# Interface replacements in a minibinder against a DUF1541 protein

The starting design was a helical minibinder of 65 residues, set against the DUF1541 domain-containing protein of Piscibacillus halophilus.

Target sequence: MPTYPVGSNAISQADHMGGMMENVEVTIVAAYETTAYATTYTSTNTGITIEEHKWIVQEEFLDVGEGKLEKGTKVHTNAEDMKGMKDTIHNIDFSLSTTVYMVNFNLPNGRKVTNHKWVVEEELESLE

Starting sequence: DSQLMGLMEVAQQFLRKNGASLSLLKGAVGADSVKEFKKRFKKSVKVLSKSIQKKAKKMLKKFKD

Structure prediction before any mutation:
């Protein structure tokens, strides 16, 4: 059973996405154990290279099997977690074997984000 | 909106690469559109050198309003 079960709430301290998920209450919509990767890739939407993007999970890379990917490995994804990510090549920066979570939350402007991929367990805290 | 989230990620990276404080994002992360984010971010970076301001404008042009 994951630390934060599906349907439960937690506090995100994730520092990615411009810090908009820092100290934000999230609702857990999916959870499972895998390897999460920080990667560098070039967006097909903007042509901008994004360094140490957090997070792409093992299952989102094509033809890599279950083995941990080493720093510097180049891998292909067809994931669409972000606009411009589909069919891009990722250079592996580092990894974390942990529980990953899909979450719902509200932005500071009140807009809702649903089915956001991915936050790792280490980025979540219990509600008090 | 994934395009606005992508812009926030790129703006954070931009500030780090130019040695600027990430606190400059604070006024912009509440924006509800790419256009409004760009407006707020341009205002925030006016405290930085003209060279960095020019680079910011170039980077922001990569995102459609």
């Amino acid at each position: 059973m994951p630390t934060y079960p599906v349907g439960s709430n937690a506090i995100s301290q994730a520092d990615h996405m411009g810090g908009m998920m820092e100290n934000v209450e999230v609702t857990i919509v999916a959870a499972y154990e895998t390897t999460a990767y920080a990667t560098t890739y070039t967006s097909t939407n903007t042509g901008i290279t994004i360094e140490e993007h957090k997070w792409i999970v093992q299952e989102e890379f094509l033809d890599v099997g279950e083995g941990k990917l080493e720093k510097g490995t180049k891998v292909h994804t067809n994931a669409e977690d972000m606009k411009g990510m589909k069919d891009t090549i990722h250079n592996i920066d580092f990894s974390l074997s942990t529980t990953v979570y899909m979450v719902n939350f509200n932005l500071p402007n009140g807009r809702k984000v649903t089915n956001h991929k991915w936050v790792v367990e280490e980025e979540l805290e219990s509600l008090e | 909106d994934s395009q606005l989230m992508g812009l926030m990620e790129v703006a954070q990276q931009f500030l780090r690469k130019n040695g600027a404080s990430l606190s400059l994002l604070k006024g912009a992360v509440g924006a509800d559109s790419v256009k409004e984010f760009k407006k707020r971010f341009k205002k925030s970076v006016k405290v930085l050198s003209k060279s960095i301001q020019k680079k910011a404008k170039k980077m922001l042009k990569k995102f459609k309003d």

Helix 1 made most of the interface, lying between the target's D15–M20 loop and its I48–I50 strand. Helix 2, the loop after it and the binder's C-terminal end added further contacts. Residues below belong to the binder unless marked as the target's. None of these designs was made or assayed, and all structures and outcomes were computed.

1. The first candidate combined A31→S and D32→E, in a loop whose backbone hydrogen-bonded to target N109 and R111. Predicted affinity rose, and this became the parent sequence, the basis for subsequent replacements and comparisons. S31 kept the backbone bond to target N109, while E32 packed against that residue and lost the bond to target R111. Glutamate's extra reach may have helped, but neither replacement was tried alone.

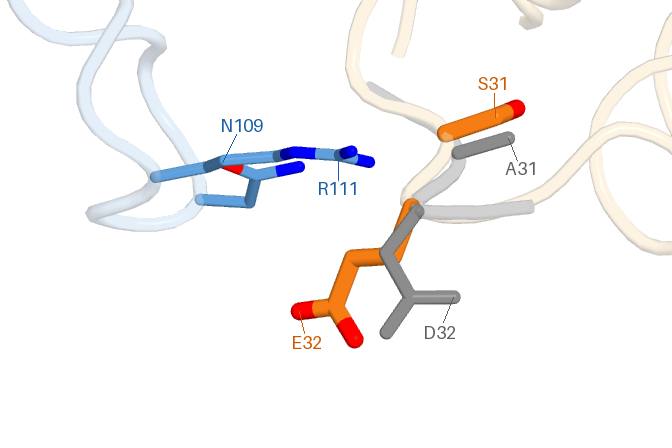
D32→E and A31→S beside target N109 and R111, with old side chains gray, new ones orange and target residues blue. Only one of the repeated predictions is pictured each time, with dashes for its possible hydrogen bonds; the description keeps to bonds found in a majority of the models.

2. Q12→K came with V45→I. In helix 1, Q12 had hydrogen-bonded to the backbone of target D15 and G18, whereas V45, in helix 3, had no lasting contact. Predicted affinity fell sharply, and the parent sequence stayed. The binder could not be placed reliably. Lysine probably could not stand in for an amide that both donates and accepts hydrogen bonds.

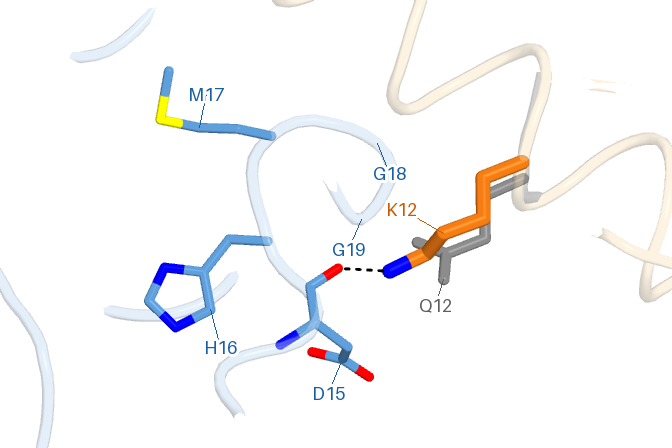
Q12→K beside the target's D15–G19 stretch.

3. V10→F and Q13→N altered helix 1, where V10 rested on target I48 and Q13 bonded to the backbone of target T49 and E51. A large fall in predicted affinity followed, and both were discarded. No dependable binding mode emerged. The ring may have crowded the strand, or the shorter amide may have lacked reach.

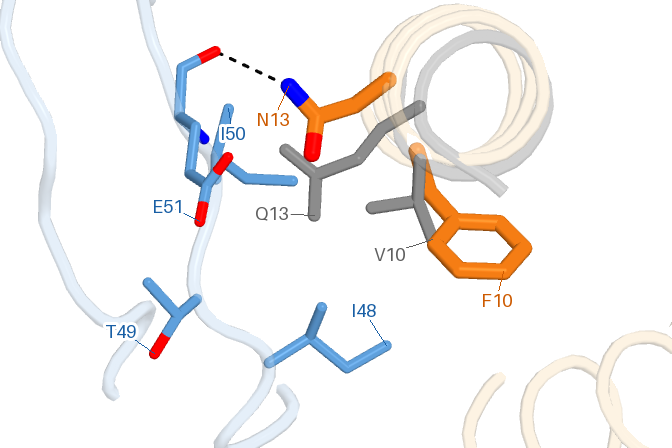
Q13→N and V10→F with target I48, T49, I50 and E51.

4. M5→L and Q13→S replaced a helix 1 methionine lying against target M20 and V113, and the glutamine that bonded to target T49 and E51. The candidate was dropped after predicted affinity fell steeply. Its placement was uncertain, but serine was probably too short to bridge those backbone groups, and branched leucine may have fitted less well than flexible methionine.

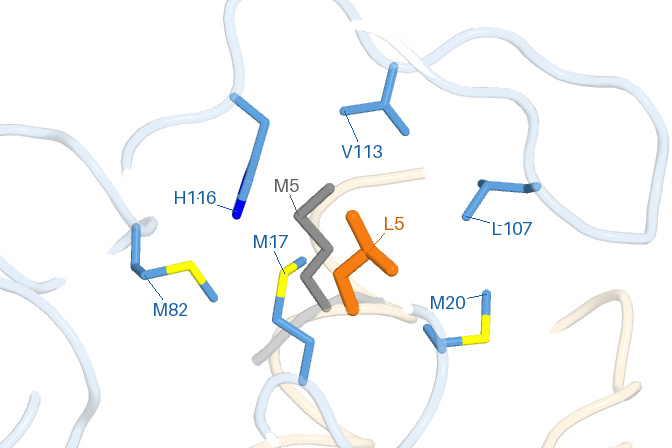
M5→L among target M17, M20, M82 and V113.

5. D1→G removed an N-terminal side chain that grazed target R111, and Q13→A removed the amide bonded to target T49 and E51. Predicted affinity fell far below that of the parent sequence, which was retained. No trustworthy complex was obtained. Alanine's side chain cannot hydrogen-bond, which made position 13 the likelier cause.

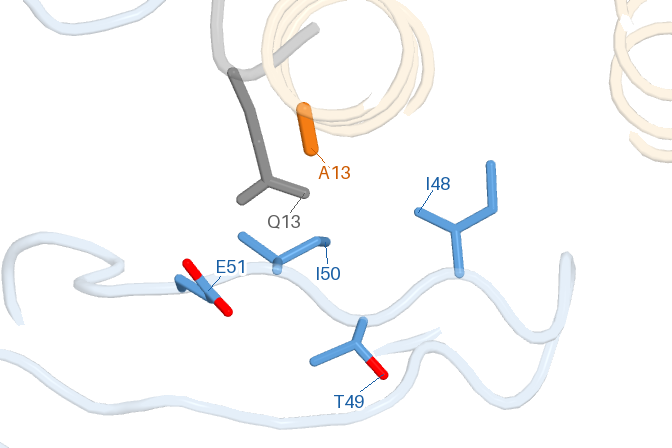
Q13→A facing target I48, T49, I50 and E51.

6. This candidate carried M5→F, Q13→S and F63→L. M5 had touched target M20 and V113, Q13 the backbone of target T49 and E51, and F63, in the tail, target T46 and I48. Predicted affinity fell heavily, and none was kept. With the binder's position unresolved, the three effects could not be separated, although loss of Q13 was a recurring suspect.

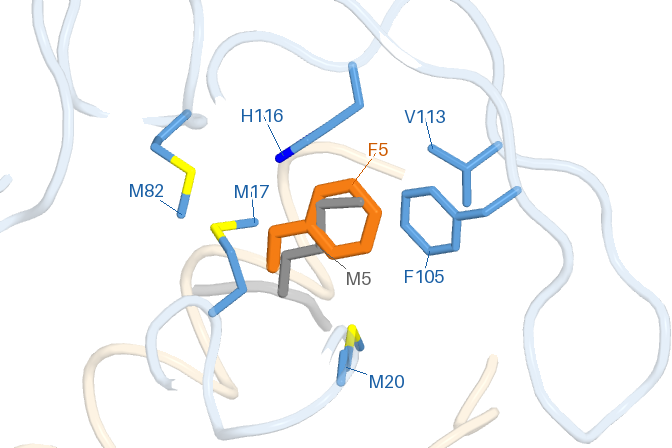
M5→F among target M17, M20, M82, F105 and V113.

7. E9→G, Q12→W and K62→L were tried together. E9, in helix 1, had packed against target M17, I50 and H53 and hydrogen-bonded to the histidine. Q12 had held the backbone of target D15 and G18, and K62, in helix 4, had leaned on target I48. The fall in predicted affinity was large, leaving the parent sequence in place. No clear arrangement emerged. Glycine may have loosened the helix, and tryptophan may have been too bulky.

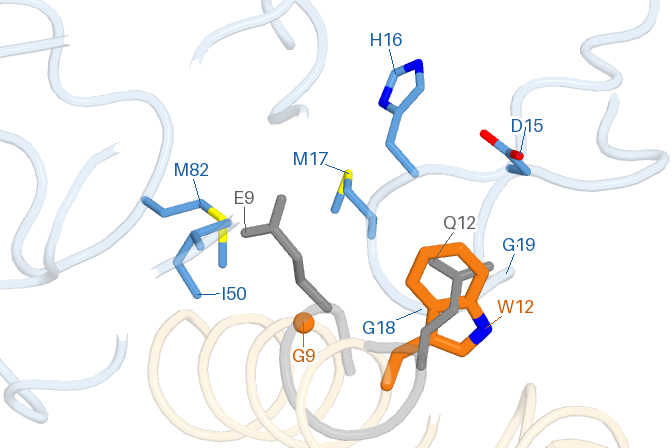
Q12→W and E9→G near target D15–G19, I50 and M82.

8. G6→E changed a helix 1 glycine that only brushed target M82, and E32→D shortened the residue lying against target N109. Predicted affinity rose, making this the parent sequence. E6 hydrogen-bonded to target S43, N45 and T46 and packed against target I50. D32 regained its backbone bond to target R111, and Q3 switched its hydrogen bond from target K83 to target N45. A carboxylate suits such a cluster of hydroxyl and amide donors, a plausible source of the gain, though it was not tested alone.

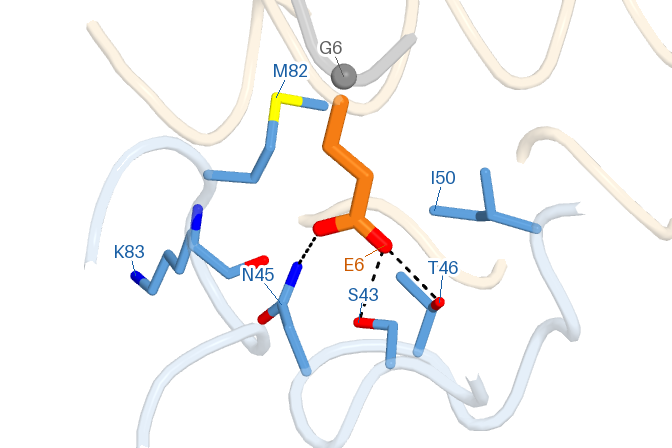
G6→E beside target S43, N45, T46 and I50.

9. E9→D, V10→L and V29→L came next. E9 had contacted target I50 and H53, V10 target I48 and I50, and V29, in helix 2, target M20. All were rejected, as predicted affinity fell sharply. The new contacts could not be assigned, but a shorter acid beside a larger hydrophobic residue may have unseated helix 1.

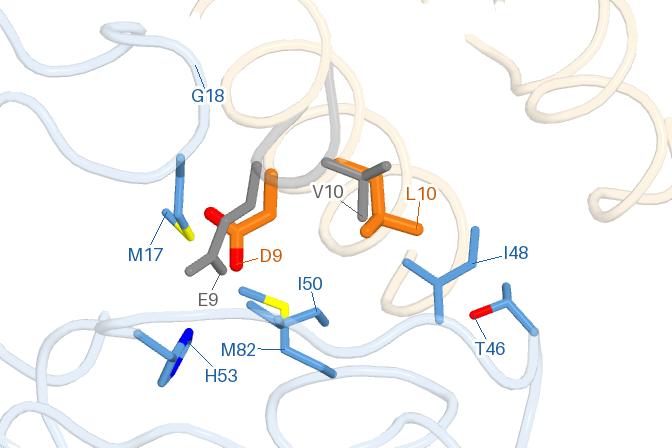
E9→D and V10→L near target I48, I50 and H53.

10. S2→A and L25→V trimmed an N-terminal residue touching target K83 and a helix 2 residue touching target G18. Predicted affinity held about level, and the parent sequence stayed. Both smaller side chains kept their partners, suggesting some tolerance at these positions, and K26 gained a salt bridge to target E22.

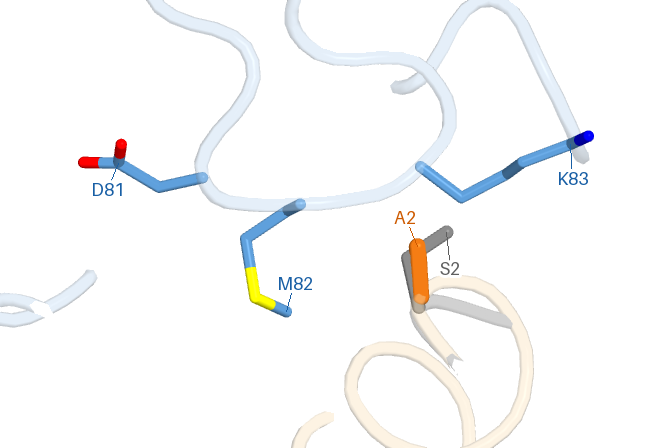
S2→A beside target D81, M82 and K83.

11. E6→G removed the side chain bonded to target S43, N45 and T46, while R16→K changed a helix 1 residue without a steady partner. Predicted affinity fell, so neither was adopted. G6 merely skimmed target M82, and K16 remained unengaged. This supported the inference that the hydrogen bonds of E6 mattered.

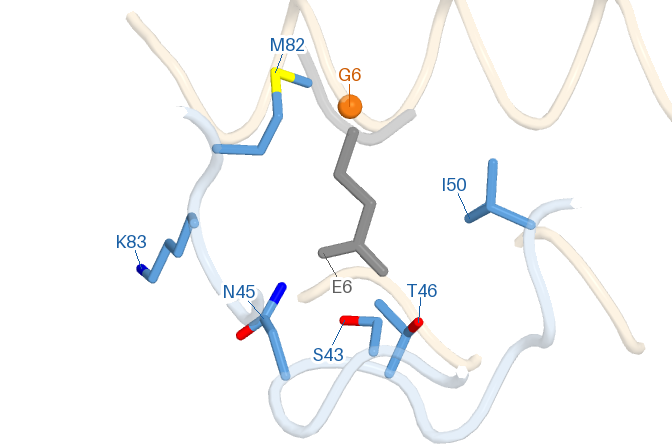
E6→G with target S43, N45, T46 and M82.

12. Q13→N shortened the link to the backbone of target T49 and E51, and V29→L enlarged a residue resting on target M20. The result was a fall in predicted affinity, and the parent sequence stood. N13 bonded to target E51 but missed target T49, consistent with insufficient reach. L29 left target M20 and only grazed target G18 and P108.

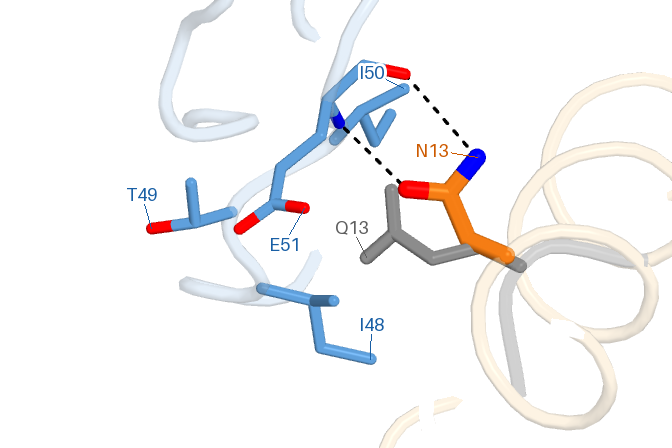
Q13→N alongside target I48, T49, I50 and E51.

13. S2→T, E9→N and V10→L were combined. S2 had touched target K83, E9 target I50 and H53, and V10 target I48 and I50. Predicted affinity fell steeply, and the candidate was set aside. T2 added a backbone bond to target K83, N9 still bonded to target H53, and L10 kept both isoleucines. However, positions 6 and 9 lost target I50, and M8 lost target M20, so helix 1 may have shifted.

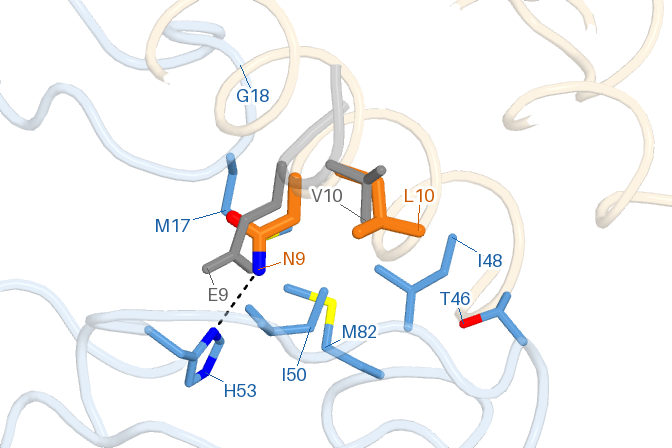
E9→N and V10→L near target I48, I50, H53 and M82.

14. Q13→R replaced the amide bonded to target T49 and E51, and R16→E reversed a charge with no regular target contact. Predicted affinity fell a long way, and both were discarded. R13 bonded to the backbone of target E51 and E52, leaving target T49. That loss may have mattered, as may adding an acid near the target's glutamates.

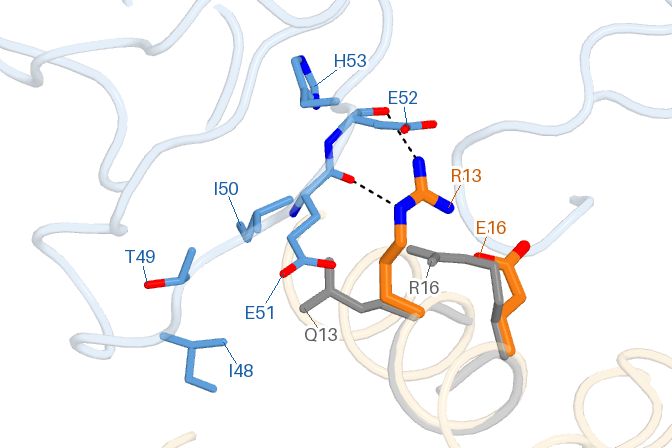
Q13→R and R16→E along the target's I48–H53 stretch.

15. G30→L altered a loop glycine in slight contact with target N109, and K62→F a lysine lying across target T46 and I48. The parent sequence remained, since predicted affinity fell sharply. L30 reached target P108, but F62 kept only target T46, and L25 lost target G18. The loop may have needed glycine's flexibility, or the rigid ring may have fitted poorly.

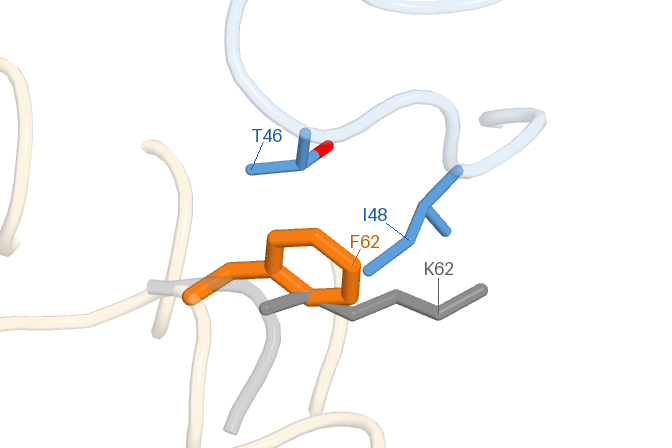
K62→F beside target T46 and I48.

16. Q12→N shortened the residue bonded to target D15 and G18, while R16→Y changed one with no stable partner. There was a large fall in predicted affinity, and neither went forward. N12 still touched target G18 but made neither backbone bond, and Y16 found no lasting contact. Glutamine's length therefore appeared important here too.

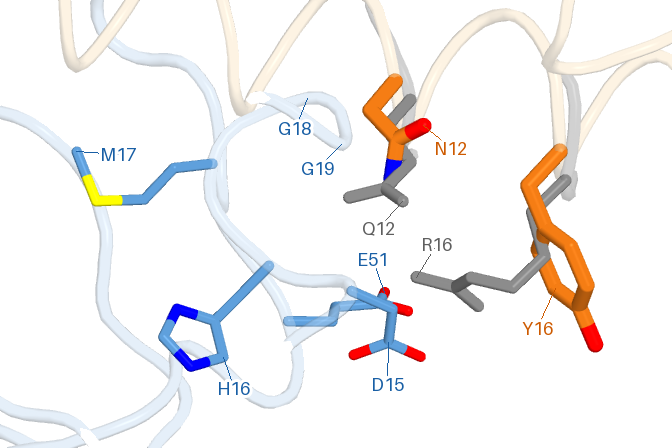
Q12→N and R16→Y with target D15–G19 and E51.

17. S2→D, D32→E and S33→T all lay in loops. S2 had touched target K83, D32's backbone had bonded to target R111, and S33 had no consistent contact. Predicted affinity rose, and all three were kept. D2 and Q3 both lay against target K83, while E32 packed against target N109 and retained the bond to target R111. That packing, or attraction between aspartate and lysine, may have contributed.

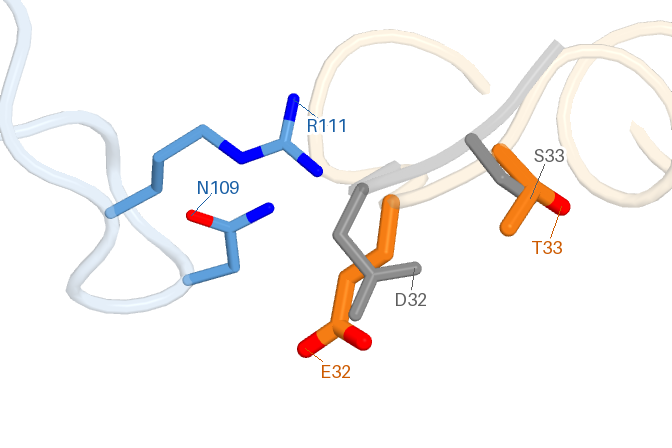
D32→E and S33→T beside target N109 and R111.

Candidate 17 was the best overall, with predicted affinity far above the start and a confidently modelled interface. It carried S2→D, G6→E, A31→S, D32→E and S33→T.

Final sequence: DDQLMELMEVAQQFLRKNGASLSLLKGAVGSETVKEFKKRFKKSVKVLSKSIQKKAKKMLKKFKD

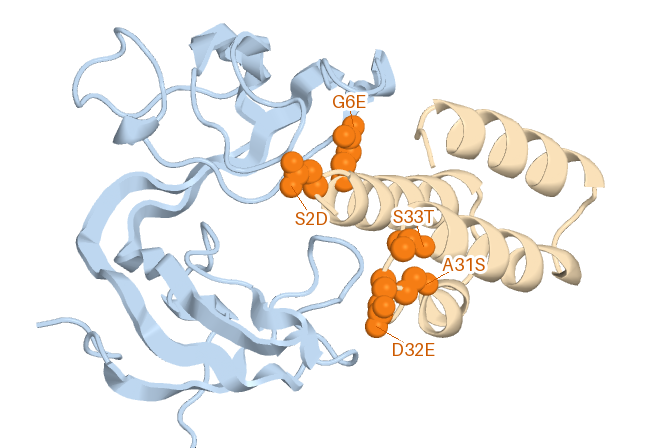
The final complex, with the target pale blue, the binder pale orange and side chains that differ from the start as orange spheres.

The predictions favored an interface carried by helix 1, with polar side chains long enough to reach their partners. These were E6 for target S43, N45 and T46, E9 for target H53, and glutamines at 12 and 13 for exposed target backbone. M5 and M8 covered target M20, compact V10 fitted target I48 and I50, and K62 and F63 lay over target T46 and I48. At the edges, the best design had acidic residues at 2 and 32. The predictions argued against replacing either glutamine and, less directly, against shortening E9, enlarging V10 or disturbing M5, G30, K62 and F63, although each of those changes was made alongside others.